We start with an antibody Fv, a VH paired with a VL, modelled against a bacterial DUF4160 domain-containing protein.

Target: MFRIKGYRFYFLSNEESRMHIHIECEDGEAKFWIEPIVSLATYCRLKSHKLNEIQRIVEWKKDEIVKEWKKYFGKR

Starting design: VH: EVQLLESGGGLVQPGGSLRLSCAASGFTFSSYWMAWVRQAPGKGLEWVSLLTRFSGETYYADSVKGRFTISRDNSKNTLFLQMNRLRVEDTAVYFCVRLTFRGGFYADLWGRGTLVTVSS VL: DIQMTQSPSTLSASVGDRVTMTCRASQTISDDLAWYQQKPGKAPKLLIYQASKLESGIPSRFSGSGSGTEFTLTISSLQPDDVATYYCQQDYRLYTFGLGTKVEIK

Residues are numbered sequentially along each chain, and those without a VH or VL label belong to the target. All structures are computed, and each binding change is a model's assessment of the interface rather than a measurement.

The Fv sits mainly on the target's strands. In CDR-H2, VH R53 pairs with E24, while VH F54 lies against D27 to E29, C44 and R45. CDR-H3 adds VH F101 and VH F105 around E24. Across the interface, VL D31, VL D32 and VL D91 meet R3 and R8, and CDR-L3 reaches the helix bearing Y72 and F73.

## Candidate 1: VL 94

We first change L to Y at position 94 of VL, and predicted affinity holds about level. The ring keeps leucine's contact with L12 and adds F73, but VL Y92 loses its hydrogen bond to E68, so gains and losses may cancel. The starting design remains the current lead.

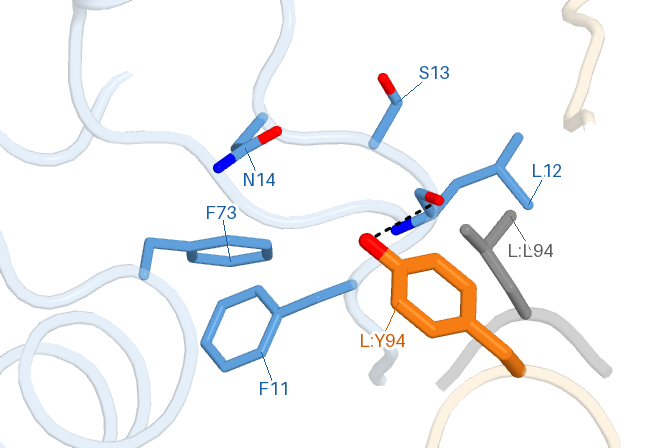
L to Y at VL 94 near L12 and F73, with the old side chain gray, the new one orange and the target blue. These views use one predicted model apiece and draw its polar contacts as dashes; only those that persist from model to model count as bonds in the text.

## Candidate 2: VH 53

R to T at position 53 of VH is predicted to destabilize the complex severely. Arginine forms a salt bridge with E24 and hydrogen bonds to the backbone of C25 and E26. Threonine is short and uncharged, and the model finds no reliable placement for this variant. We keep arginine.

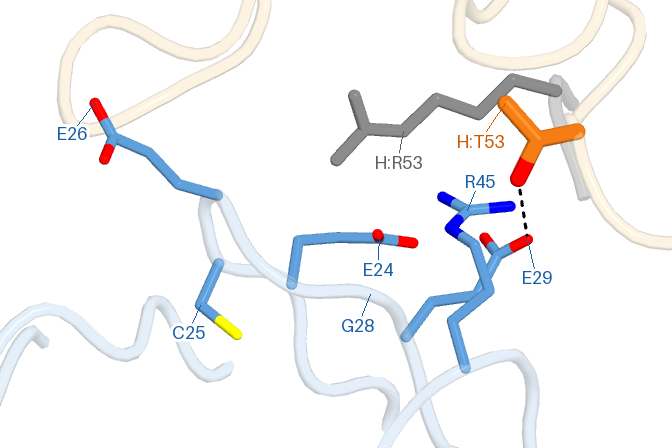
R to T at VH 53, with E24, C25 and E26.

## Candidate 3: VH 59

With Y to T at position 59 of VH, predicted affinity rises. Tyrosine rests on L12 and S13 and hydrogen bonds to H22. Threonine still touches L12 and now bonds to its backbone. The smaller residue may let its neighbours settle, since VH E57 gains contact with L12 and H22, and VH W33 bonds to E29. This becomes the current lead.

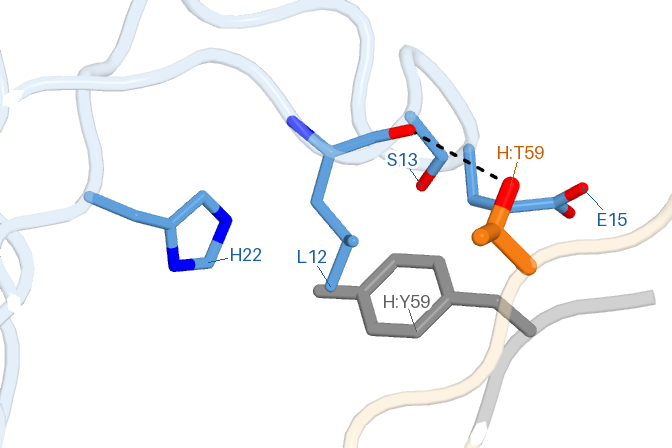
Y to T at VH 59, beside L12, S13 and H22.

## Candidate 4: VH 54

Predicted affinity falls with F to L at position 54 of VH. Leucine touches the same G28, E29, C44 and R45, and adds a backbone hydrogen bond to E29, though VH W33 loses its own bond there. A flat ring probably covers this patch better, and phenylalanine stays.

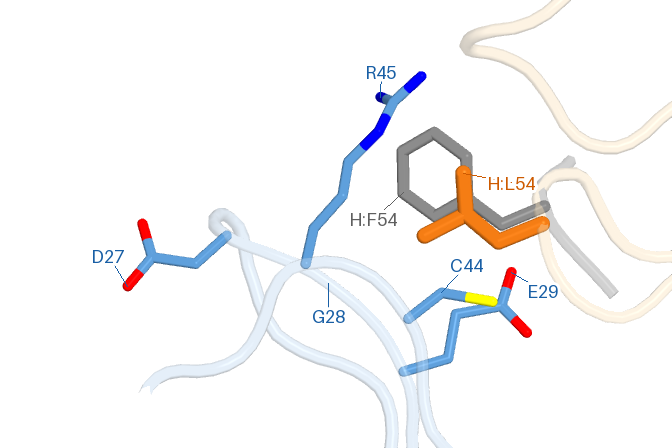
F to L at VH 54, with G28, E29, C44 and R45.

## Candidate 5: VL 32

D to F at position 32 of VL is predicted to stabilize the complex. Aspartate's salt bridges to R3 and R8 give way to packing against both arginines and F2, while VL Y92 gains a backbone hydrogen bond to R8. Aromatic rings stack well against arginine, and the neighbouring aspartates probably supply enough countercharge. We carry this substitution into the current lead.

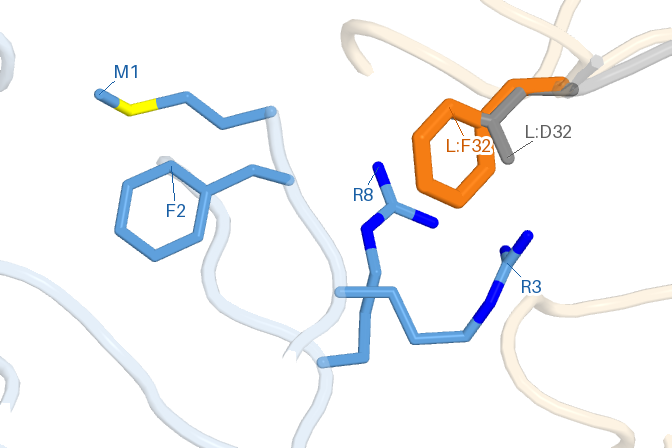
D to F at VL 32, with F2, R3 and R8.

## Candidate 6: VL 93

Substituting R to I at position 93 of VL leaves predicted affinity essentially unchanged. Arginine lies against Y72 and F73, whereas isoleucine reaches only Y72. VL L94 picks up Y72, and VL Q27 loses its hydrogen bonds. The positive charge seems dispensable, but we do not adopt the change.

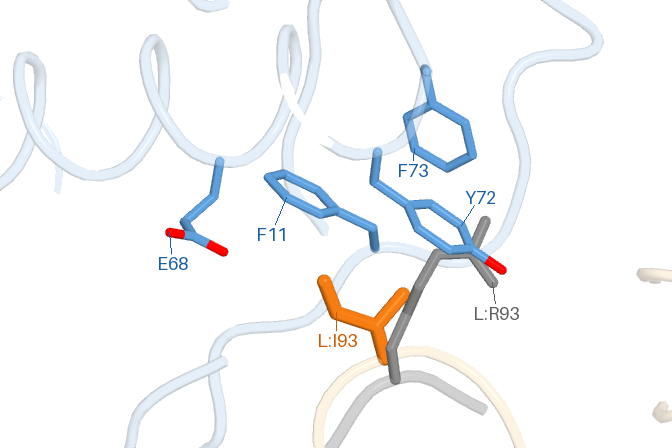
R to I at VL 93, near Y72 and F73.

## Candidate 7: VH 54

F to L at position 54 of VH returns, now alongside VL F32, and predicted affinity falls again. Leucine keeps the same partners, while VH F101 loses touch with E26. The contacts explain little, but the repeated result supports keeping the ring.

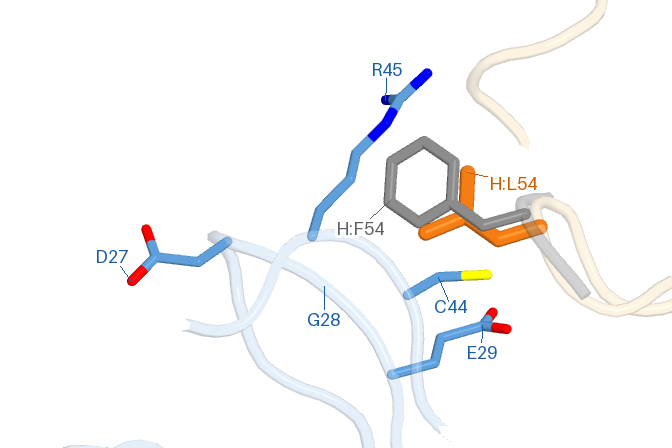
F to L at VH 54, shown against G28, E29, C44 and R45.

## Candidate 8: VH 53

Next comes R to L at position 53 of VH, and predicted affinity drops steeply. Leucine can neither pair with E24 nor donate side-chain hydrogen bonds to C25 and E26. As with threonine, the pose is too uncertain to read new contacts from. The current lead stands.

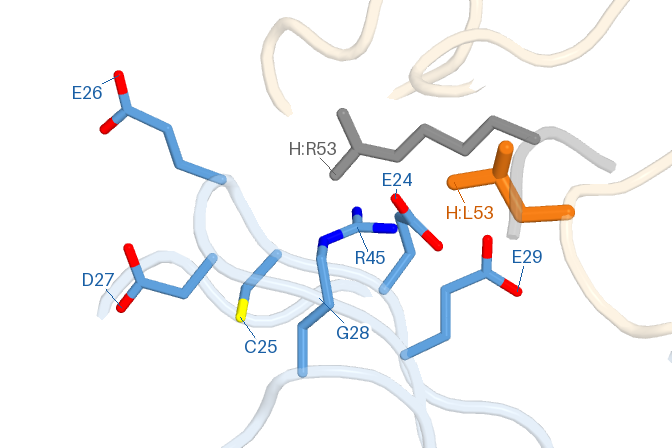
R to L at VH 53, with E24, C25 and E26.

## Candidate 9: VL 91

D to G at position 91 of VL is predicted to destabilize the complex greatly. Aspartate holds R8 through a salt bridge and a backbone hydrogen bond, while glycine makes no consistent contact. With VL 32 now neutral, this may be the charge that R8 depends on, and we retain it.

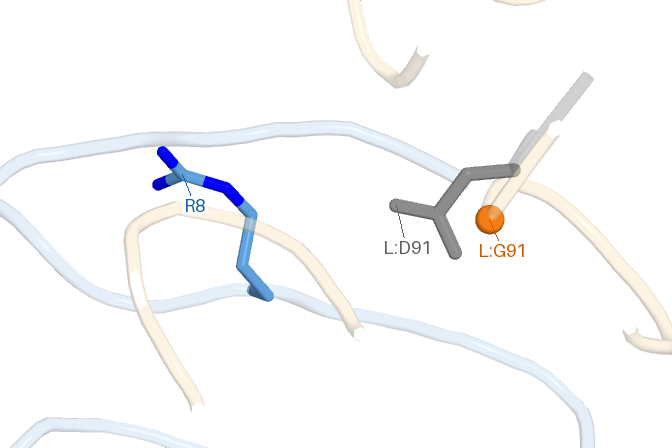
D to G at VL 91, facing R8.

## Candidate 10: VL 31 and 91

We combine D to E at position 31 and D to L at position 91, both in VL, and predicted affinity falls sharply. Glutamate preserves the salt bridge to R3. Leucine keeps the backbone bond to R8 but cannot pair with its charge, and VH G103 loses its bond to R3. Given the glycine result, position 91 is the likelier cause, though the effects are not separated. Neither substitution is kept.

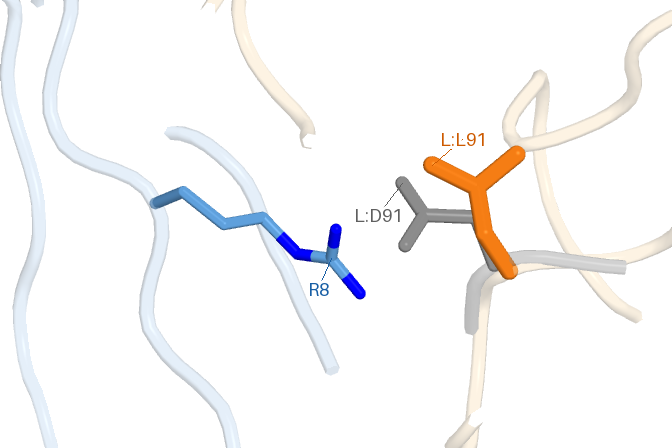
D to L at VL 91, facing R8.

## Candidate 11: VH 101 and VL 92

Together, F to G at position 101 of VH and Y to L at position 92 of VL are predicted to destabilize the complex heavily. Phenylalanine spans R8 and E24 to E26, where glycine only grazes E24. Leucine still touches M1 but lacks the hydrogen bonds to M1 and R8 seen with tyrosine. Either loss could dominate, and both rings stay.

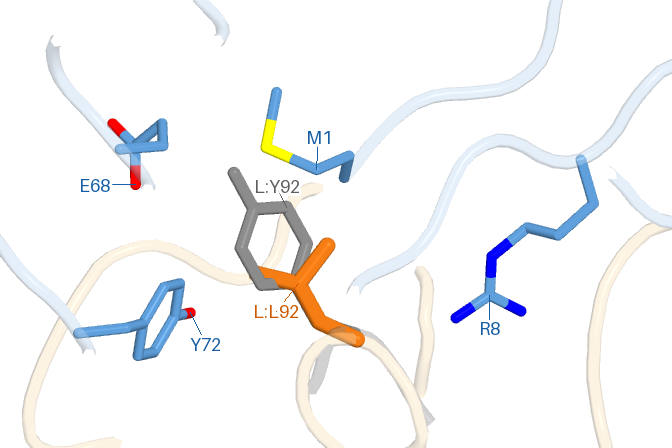
Y to L at VL 92, with M1 and R8.

## Candidate 12: VL 27

Predicted affinity barely moves with Q to G at position 27 of VL. Glutamine hydrogen bonds to K71 and Y72, and glycine gives up both. These bonds may be worth little because water can replace them. The current lead is unchanged.

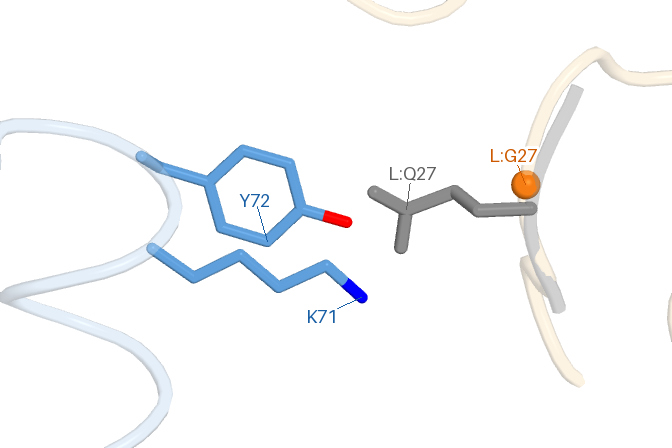
Q to G at VL 27, near K71 and Y72.

## Candidate 13: VH 53 and 105

This candidate pairs R to K at position 53 with F to L at position 105, both in VH, and predicted affinity plunges. Lysine keeps the E24 salt bridge and touches G28, but misses the backbone of C25 and E26. Leucine gives up phenylalanine's contact with Y10 and scarcely reaches E24. Charge alone may be insufficient at position 53, although the lost ring could also be responsible. We discard both.

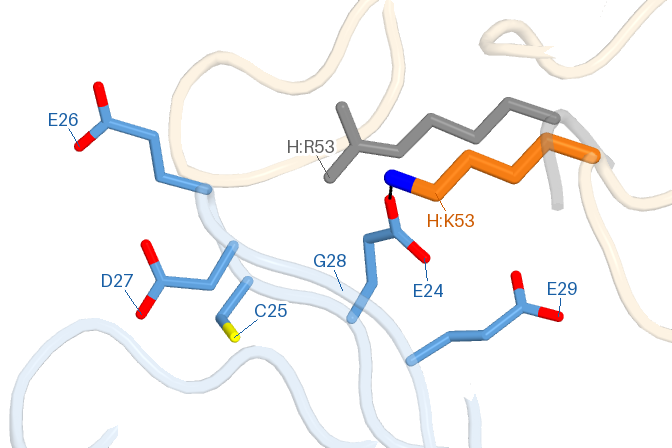
R to K at VH 53, with E24, C25, E26 and G28.

## Candidate 14: VH 54

With F to K at position 54 of VH, predicted affinity falls a long way. The packing from G28 to R45 disappears, and lysine finds no steady partner. VH R53 also shifts, losing C25, pairing with E29 and approaching the like-charged R45. A positive residue probably suits this patch poorly, so the current lead stays.

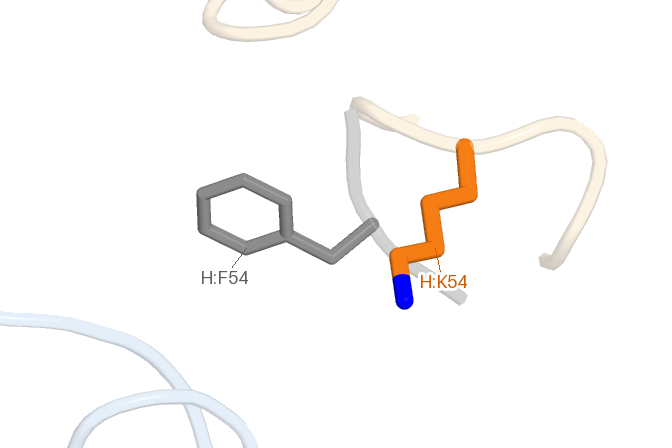
F to K at VH 54, with the old binder laid onto the new pose and no target residue close enough to draw.

## Candidate 15: VH 55 and VL 93

S to L at position 55 of VH, together with R to Y at position 93 of VL, is predicted to stabilize the complex. Leucine gives up serine's side-chain hydrogen bond to E29, keeps the backbone one, and packs against E29, A30 and T42 to C44. Tyrosine adds F11 to arginine's contacts with Y72 and F73. VH R53 and VH F54 also gain backbone bonds to E29. Broader packing plausibly helps, but we cannot divide the credit. Both substitutions join the current lead.

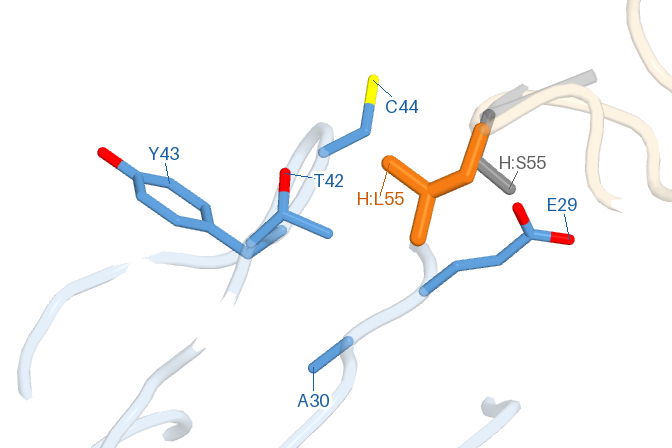
S to L at VH 55, with E29, A30, T42, Y43 and C44.

## Candidate 16: VH 50 and 54

For L to N at position 50 and F to M at position 54, both in VH, predicted affinity falls. Asparagine loses leucine's marginal touch on L12, while methionine keeps phenylalanine's partners. Nearby, VH L55 loses C44 and VH T59 loses its bond to L12. The result fits a preference for a ring at position 54, though position 50 may contribute. Neither is carried forward.

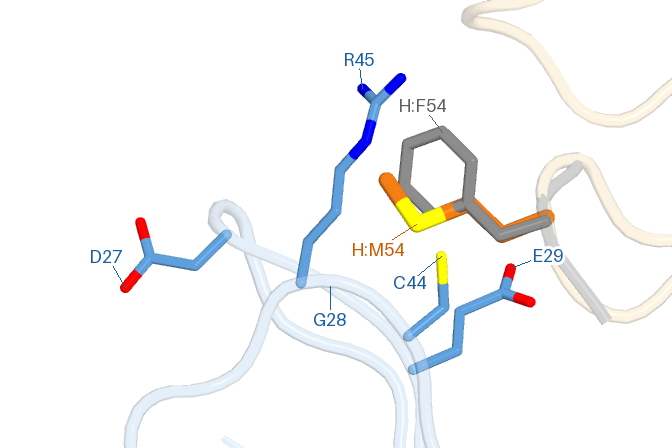
F to M at VH 54, with G28, E29, C44 and R45.

## The resulting design

Candidate 15 is the best overall, carrying VH T59, VH L55, VL F32 and VL Y93. Its predicted affinity is far above that of the start, and its interface is modelled with confidence.

Final design: VH: EVQLLESGGGLVQPGGSLRLSCAASGFTFSSYWMAWVRQAPGKGLEWVSLLTRFLGETTYADSVKGRFTISRDNSKNTLFLQMNRLRVEDTAVYFCVRLTFRGGFYADLWGRGTLVTVSS VL: DIQMTQSPSTLSASVGDRVTMTCRASQTISDFLAWYQQKPGKAPKLLIYQASKLESGIPSRFSGSGSGTEFTLTISSLQPDDVATYYCQQDYYLYTFGLGTKVEIK

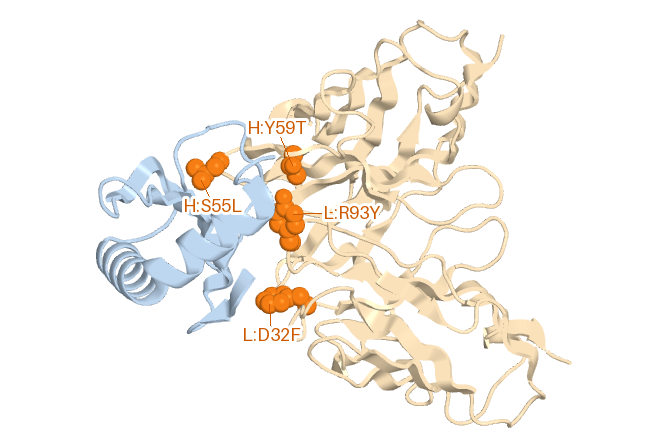
The whole final complex, with the target pale blue, the binder pale orange and the changed side chains as orange spheres.

What does this target want? The predictions favor two charged anchors: arginine at VH 53 for E24 and the adjoining backbone, and aspartate at VL 91 for R8. Around these they favor phenylalanine at VH 54, between G28 and R45, and at VL 32, against R3 and R8, with a small polar threonine at VH 59 beside L12.

With evidence only from paired substitutions, they also favor leucine at VH 55 with tyrosine at VL 93, and keeping the rings at VH 101, VH 105 and VL 92. VL 27 and VL 94 tolerate the changes tried. The predictions argue against neutralizing either anchor, or replacing the VH 54 ring with an aliphatic side chain or, above all, a lysine.